The starting design is a 70-residue minibinder that lays its four-stranded sheet against a bacterial ABM domain-containing protein.

Target: MVIVYVKHFLNSEGLKYFNDAWFPDAVYKEISRQPGFIAATKSIDEKNGCGHVTVKFQDEETLTAWIKKPEHDVVDLLDPYRTQAYWKAARTSDEKIDQNSTALTWKQIEAKTPPASSCTYGT

Starting design: STVLIIDNLTPKENKEILKELEELKKIVPLRVVKLDDNTIVVITSSEEAKKIVKKLKKRYPNAFFIVFAD

The predicted pose of the binder on its target:
């Protein structure tokens, strides 16, 4: 089982879109029908301007297959609302966490069409 | 199993929580990963995740908690 934690940095308008339309209508409809999909949830941290997605897939192969599909490009719909010119994801398996593995690391993904006001460097 | 994510931690809060979770790991089955200085990931039972959130939310009111059950 693979767990993915995704963090999007969004303005207030973007957090509303993320919560009310993007996740339930654009993302969940596509991801929930993917081979290997187990579960997904969203959370918003308005104080820190973050939209979070947490996902479970059966294995790395089915997760990677989803990431490569055109349907995964729904993440680009957030681009107009980004406060950072990137989003980030971390993934690990239950086995590797129990072994104190370094497999859980942030991967920073550059946004395709971020607004000019977004920051290109973040921490 | 349930995934608990503890985000928006200061580095000091991160250290304190990790120390507490390593002690708890001796008593209950849970897996703990420091993702970075601001974020901890815990994999455990749904009941244990709820207990951890209830306890830590009181001590760390600025922390952000995500509980993700199957």
């Amino acid at each position: 089982m693979v767990i993915v934690y995704v963090k999007h940095f969004l303005n207030s308008e973007g957090l509303k879109y993320f919560n009310d339309a993007w996740f339930p209508d654009a993302v969940y409809k596509e991801i929930s029908r993917q081979p290997g999909f187990i579960a997904a949830t969203k959370s918003i941290d308005e104080k820190n301007g973050c939209g979070h997605v947490t996902v479970k897939f059966q294995d790395e192969e089915t997760l990677t297959a989803w990431i490569k599909k055109p349907e995964h490009d729904v993440v680009d719909l957030l681009d107009p609302y980004r406060t950072q010119a990137y989003w980030k994801a971390a993934r690990t398996s239950d086995e590797k966490i129990d072994q104190n593995s370094t497999a859980l690391t942030w991967k920073q993904i550059e946004a395709k069409t971020p607004p000019a006001s977004s920051c290109t460097y973040g921490t | 199993s349930t995934v608990l994510i503890i985000d928006n931690l200061t580095p000091k809060e991160n250290k304190e929580i990790l120390k507490e979770l390593e002690e708890l790991k001796k008593i209950v089955p849970l897996r703990v990963v420091k993702l970075d200085d601001n974020t901890i990931v815990v994999i455990t039972s749904s009941e244990e995740a709820k207990k951890i959130v209830k306890k830590l939310k009181k001590r760390y009111p600025n922390a952000f908690f995500i509980v993700f059950a199957d």

On binder strand 4, Phe64, Ile66 and Leu-sized or larger hydrophobic side chains such as Phe68 cover the target's strands. On strand 1, Val3 and Ile5 meet target Ile3 and Tyr5, while Asp7 pairs with target Lys7. Strand 2 reaches target Ile97 and the loop carrying Leu104 and Trp106. All structures here are computer models, and the effects on binding are predicted from them rather than measured.

Each trial edits the parent, the best binder so far.

## Trial 1: Phe64Asp

What does Phe64Asp do on strand 4? It is predicted to weaken binding greatly. Phe64 lies against target Ser43, Ile44, Asp45 and His52, whereas the variant has no reliable placement. Aspartate removes the ring and probably repels target Asp45.

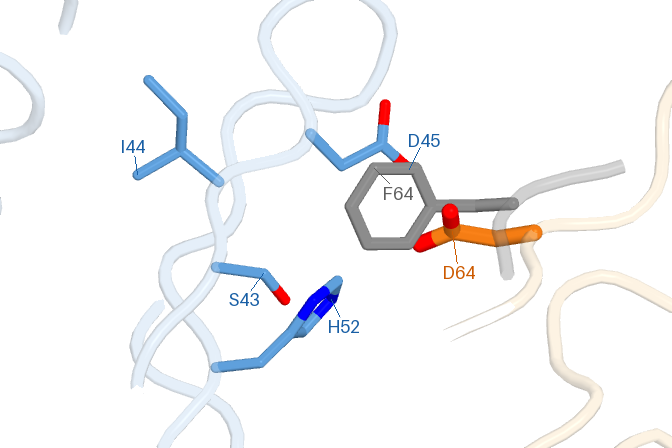
Phe64Asp, with the old side chain gray, the new one orange, and target Ser43, Ile44, Asp45 and His52 blue. Dashes in these pictures mark polar contacts in a single prediction; the text counts only contacts that most of the models share.

## Trial 2: Asp7Tyr

How does Asp7Tyr fare on strand 1? The variant is predicted to bind more weakly. Asp7 makes a hydrogen bond to target Tyr5 and a salt bridge with target Lys7. Tyrosine instead meets target Met1 and Ile3 in a changed pose, suggesting that the small acid helps position the binder.

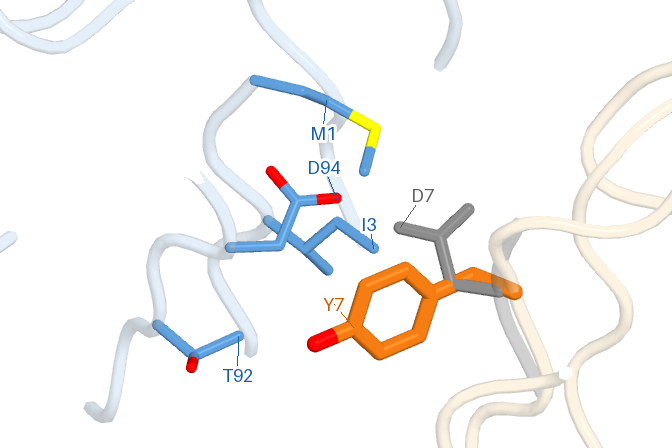
Asp7Tyr near target Met1, Ile3, Thr92 and Asp94, with the old binder overlaid on the new pose.

## Trial 3: Arg31Lys

What follows from Arg31Lys on strand 2? This edit is predicted to strengthen binding and is carried forward. Both side chains rest against target Ile97 and Asp98, but the salt bridge moves from target Asp94 to Asp98. The shorter lysine may fit more comfortably, pairing with a residue it already touches.

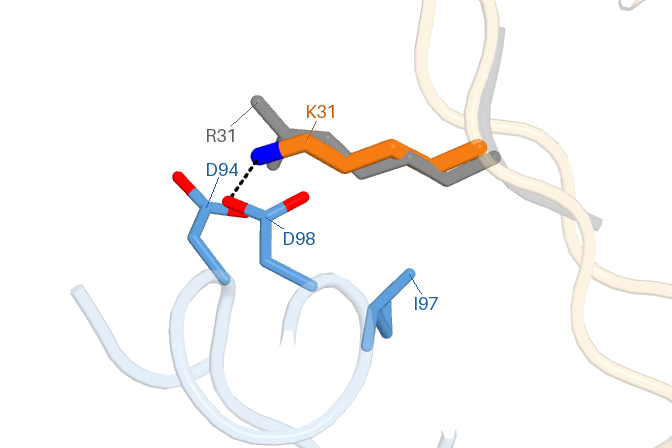
Arg31Lys beside target Asp94, Ile97 and Asp98.

## Trial 4: Ile66Arg

What is the effect of Ile66Arg on strand 4? Much weaker binding is predicted. In the parent, Ile66 sits against target Ser43 and His52; with arginine, the binder shifts and the new side chain meets target Thr92. A long, charged residue is probably hard to bury between the sheets.

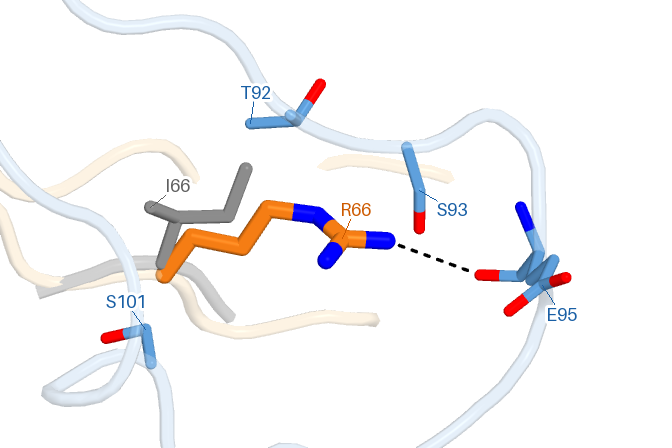
Ile66Arg near target Thr92, Ser93, Glu95 and Ser101, with the old binder overlaid on the new pose.

## Trial 5: Ser1Trp

How does the binder's N-terminus take Ser1Trp? The edit is predicted to weaken binding. The backbone of Ser1 hydrogen-bonds to target Lys56, which tryptophan only grazes. Binder Lys31 also trades packing against target Asp98 for a hydrogen bond to that residue's backbone. The large ring apparently finds no surface to repay the lost bond.

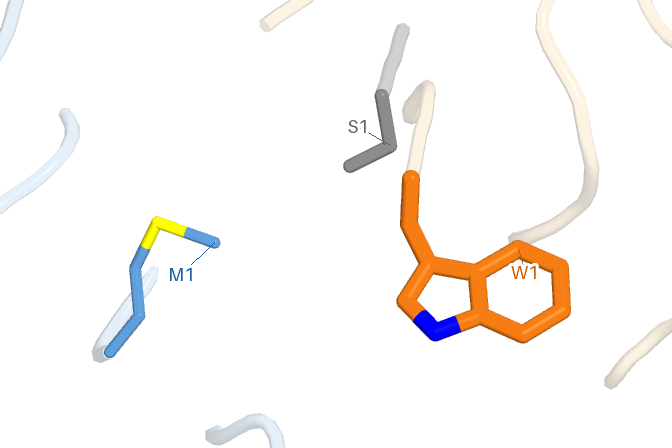
Ser1Trp with target Met1.

## Trial 6: Phe64Glu

What happens with Phe64Glu? The variant is predicted to bind far more weakly. The ring's packing across target Ser43 to Asp45 and His52 gives way to an uncertain pose. Glutamate reaches farther than aspartate, but presumably brings the same unwelcome charge.

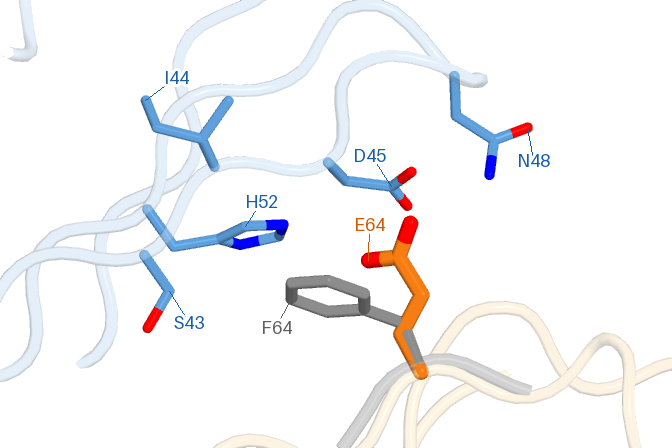
Phe64Glu overlaid on the parent's pose, near target Ser43, Ile44, Asp45 and His52.

## Trial 7: Asp70Lys

Does Asp70Lys, a charge reversal at the C-terminus, change anything? Predicted binding is about the same, and the parent stays. Although Asp70 forms a salt bridge with target Lys56 in the starting design, it only brushes that residue in the parent. Lysine likewise just skims target Ala39 and Lys56, so charge seems to matter little here.

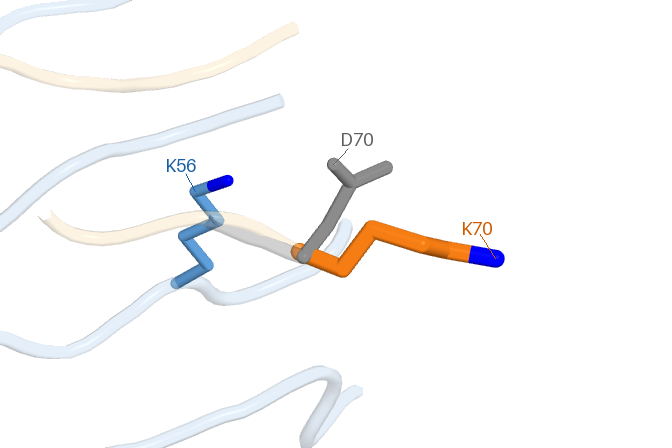
Asp70Lys with target Lys56.

## Trial 8: Phe64Asn

How does Phe64Asn compare with the parent? It is predicted to weaken binding sharply. No dependable arrangement replaces the ring's fit against target His52 and its neighbours. Since asparagine is neutral, repulsion alone cannot explain the losses at this position; missing hydrophobic surface probably matters too.

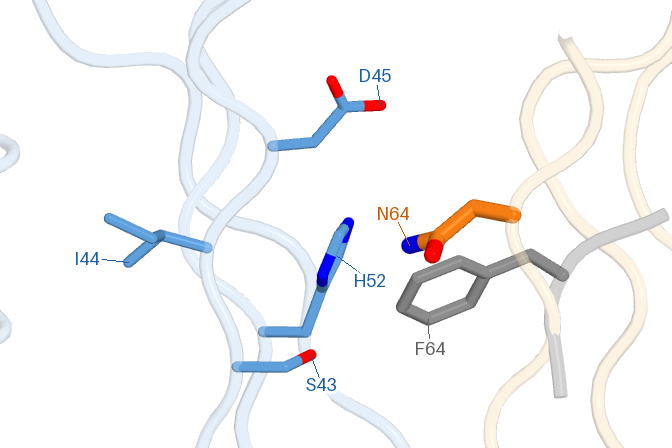
Phe64Asn beside target Ser43, Ile44, Asp45 and His52.

## Trial 9: Phe68Glu

What does Phe68Glu do farther along strand 4? Binding is predicted to weaken greatly. Phe68 covers target Ala39, Ala40, Thr41, Thr54, Val55 and Lys56, and the variant cannot be placed with confidence. Despite the nearby lysine, this patch of mostly uncharged residues appears to prefer a nonpolar partner.

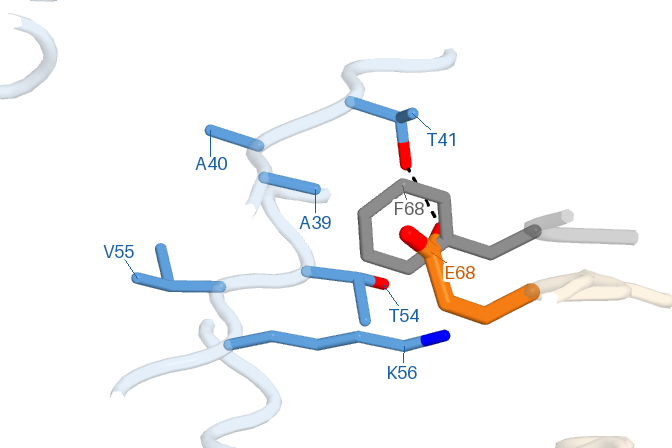
Phe68Glu beside target Ala39 to Thr41 and Thr54 to Lys56.

## Trial 10: Phe64His

Where does Phe64His leave the design? It is predicted to bind more weakly, though the loss is smaller than with the acids or asparagine. Histidine hydrogen-bonds to target Ser43 and rests on Asp45, but loses phenylalanine's contact with target Ile44 and His52. A smaller, polar ring seems to be only a partial substitute.

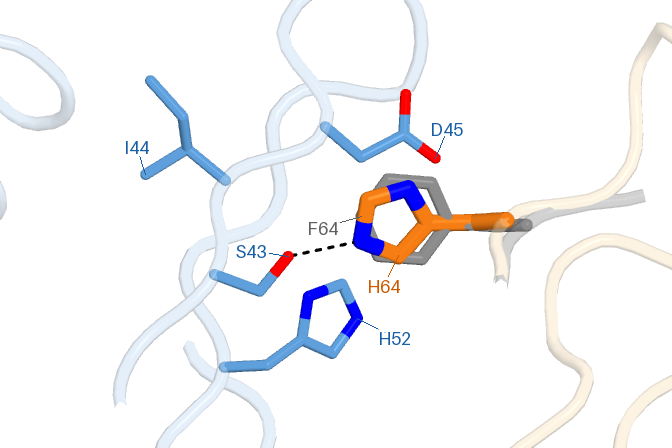
Phe64His beside target Ser43, Ile44, Asp45 and His52.

## Trial 11: Lys31Asn

What comes of Lys31Asn on strand 2? The variant is predicted to bind more tightly and becomes the parent. Asparagine stays against target Ile97 while giving up lysine's packing and salt bridge with target Asp98. These contacts do not explain the gain, although both improvements at this position shorten the side chain.

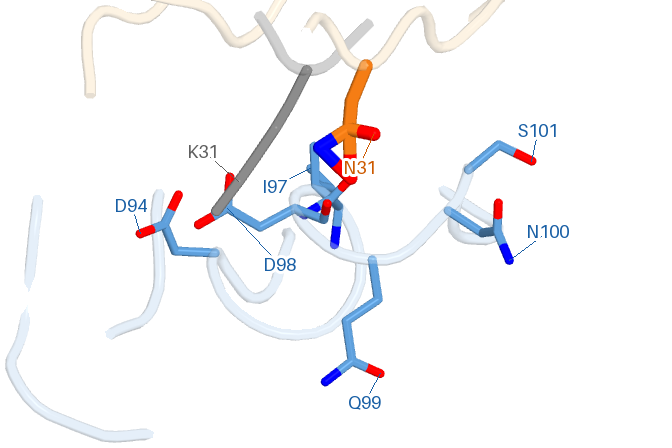
Lys31Asn near target Asp94 and Ile97 to Ser101.

## Trial 12: Leu35Met

How does Leu35Met, a hydrophobic exchange on strand 2, turn out? It is predicted to weaken binding substantially. Leucine nestles among target Tyr5, Ala90, Leu104, Thr105 and Trp106, of which methionine retains only Ala90 and Trp106. Binder Asp36 also loses a salt bridge with target Lys88.

New hydrogen bonds, from binder Asp7 to target Tyr5 and between the backbones of binder Lys34 and target Leu104, do not compensate. Leucine's branched shape probably fills this site better than a flexible, unbranched chain.

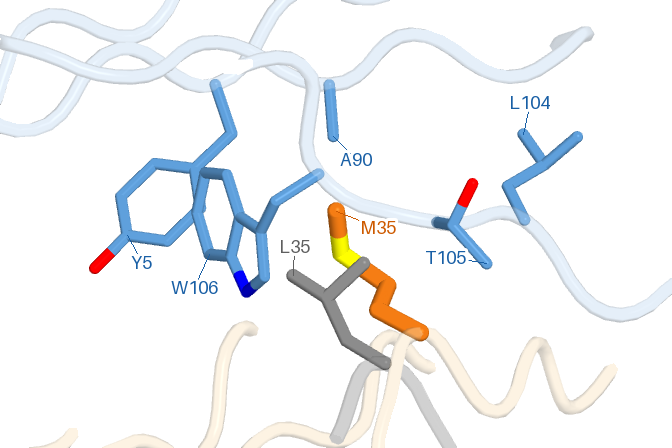
Leu35Met among target Tyr5, Ala90, Leu104, Thr105 and Trp106.

## Trial 13: Phe64Lys

What does a positive charge do in Phe64Lys? Far weaker binding is predicted. The ring's contacts with target Ser43 to Asp45 and His52 give way to no trustworthy pose. Lysine could in principle pair with target Asp45, but that possibility apparently cannot replace a broad, flat surface.

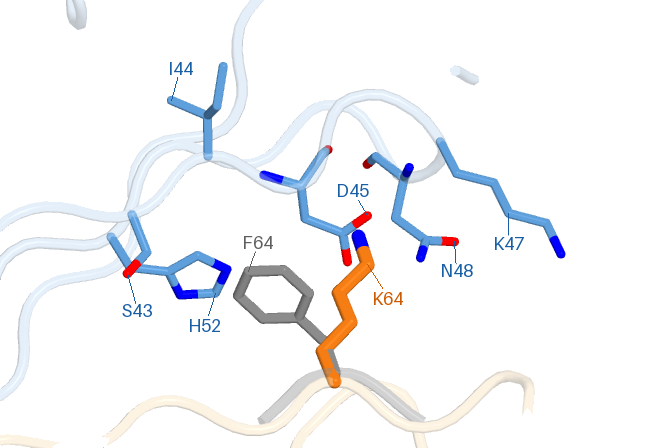
Phe64Lys overlaid on the parent's pose, near target Ser43 to Asp45, Lys47, Asn48 and His52.

## Trial 14: Phe64Arg

How does Phe64Arg fare? The variant is predicted to bind much more weakly. The binder sits differently, with arginine against target Ile97 instead of the patch around target His52. Arginine has a flat end, but its charge and length likely make it a poor stand-in for phenylalanine.

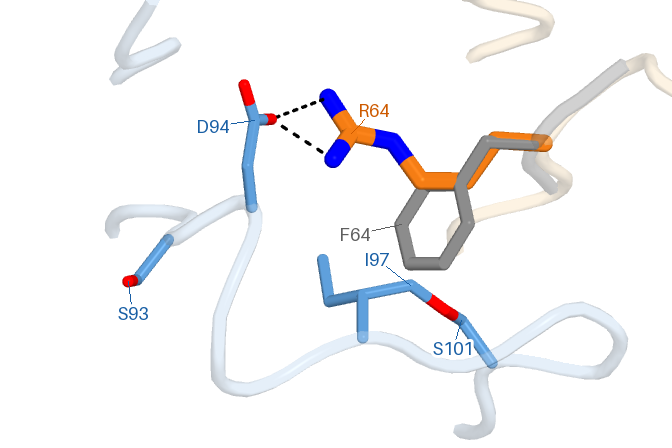
Phe64Arg near target Ser93, Asp94, Ile97 and Ser101, with the old binder overlaid on the new pose.

## Trial 15: Lys34Arg

What is the result of Lys34Arg on strand 2? The edit is predicted to weaken binding. Lys34 has no consistent partner on the target, and arginine scarcely reaches target Leu104. Elsewhere, binder Lys25 gains packing against target Gln99 and a hydrogen bond to its backbone. The contacts leave the decline unexplained.

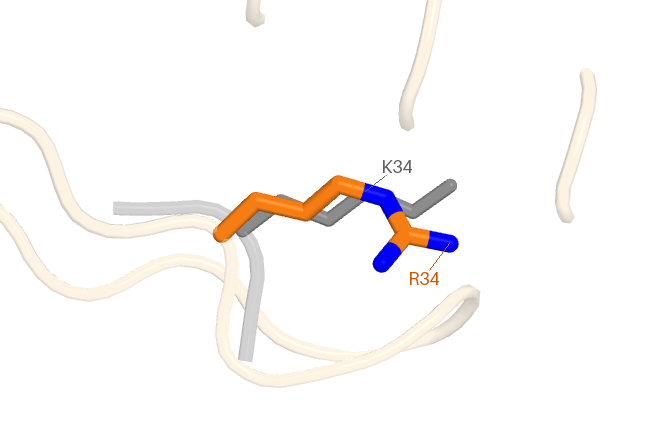
Lys34Arg, with no target residue near enough to draw.

## Trial 16: Phe68Leu

What happens on strand 4 with Phe68Leu? It is predicted to strengthen binding and is kept. Leucine covers the same target stretches as phenylalanine, Ala39 to Thr41 and Thr54 to Lys56. Binder Val3 now meets target Lys56, binder Ile5 meets target Thr54, and binder Asp7 hydrogen-bonds to target Tyr5.

In exchange, binder Leu35 leaves target Tyr5, binder Asp36 loses its salt bridge with target Lys88, and binder Asn62 loses a hydrogen bond to target Lys47. The smaller side chain may let strand 1 settle closer while keeping the patch covered.

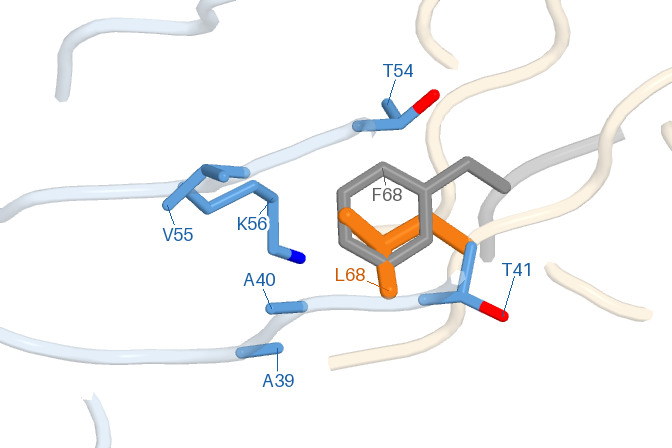
Phe68Leu beside target Ala39 to Thr41 and Thr54 to Lys56.

## Trial 17: Asp36Glu

What does Asp36Glu do on strand 2? Predicted binding is essentially unchanged, so the parent stays. Aspartate hydrogen-bonds to target Trp106. Glutamate bonds to that residue's backbone, lies against target Thr105 and Trp106, and makes a backbone-to-backbone hydrogen bond with target Leu104. Binder Asn31, however, loses a hydrogen bond that it makes to target Asp98 in this parent, which may offset the gains.

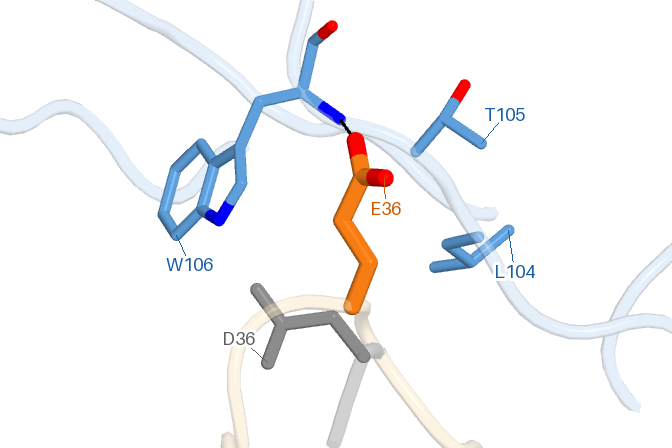
Asp36Glu beside target Leu104, Thr105 and Trp106.

## What the target favors

The best design carries Arg31Asn + Phe68Leu, with position 31 reached by way of lysine. It is predicted to bind far more tightly than the starting design, and its interface is modelled with confidence.

Final design: STVLIIDNLTPKENKEILKELEELKKIVPLNVVKLDDNTIVVITSSEEAKKIVKKLKKRYPNAFFIVLAD

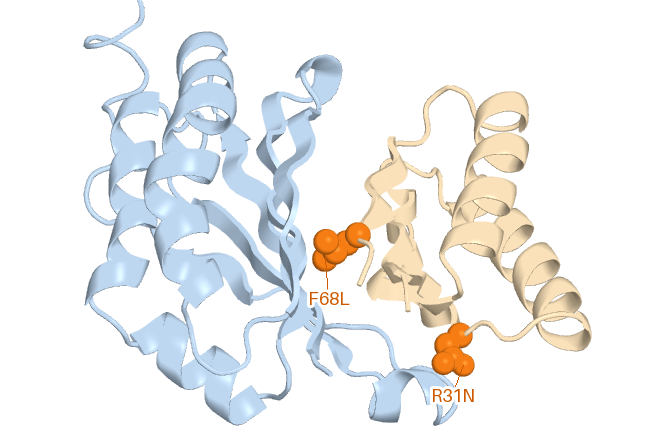
The final complex, with the target pale blue, the binder pale orange, and the side chains from Arg31Asn + Phe68Leu as orange spheres.

The predictions favor a hydrophobic face on binder strand 4: Phe64 against target Ser43 to Asp45 and His52, Ile66 beside it, and leucine in preference to phenylalanine at 68. On strand 2, they favor branched Leu35 against target Ala90, Leu104 and Trp106, and short, neutral Asn31 beside target Ile97. On strand 1, they favor the small acid Asp7 facing target Tyr5 and Lys7.

They argue against charge at binder positions 64, 66 and 68, polar replacements for Phe64, methionine at 35, arginine at 34, and bulky aromatics at 1 and 7. Position 36 accepts either acid, and position 70 either aspartate or lysine, with little predicted effect.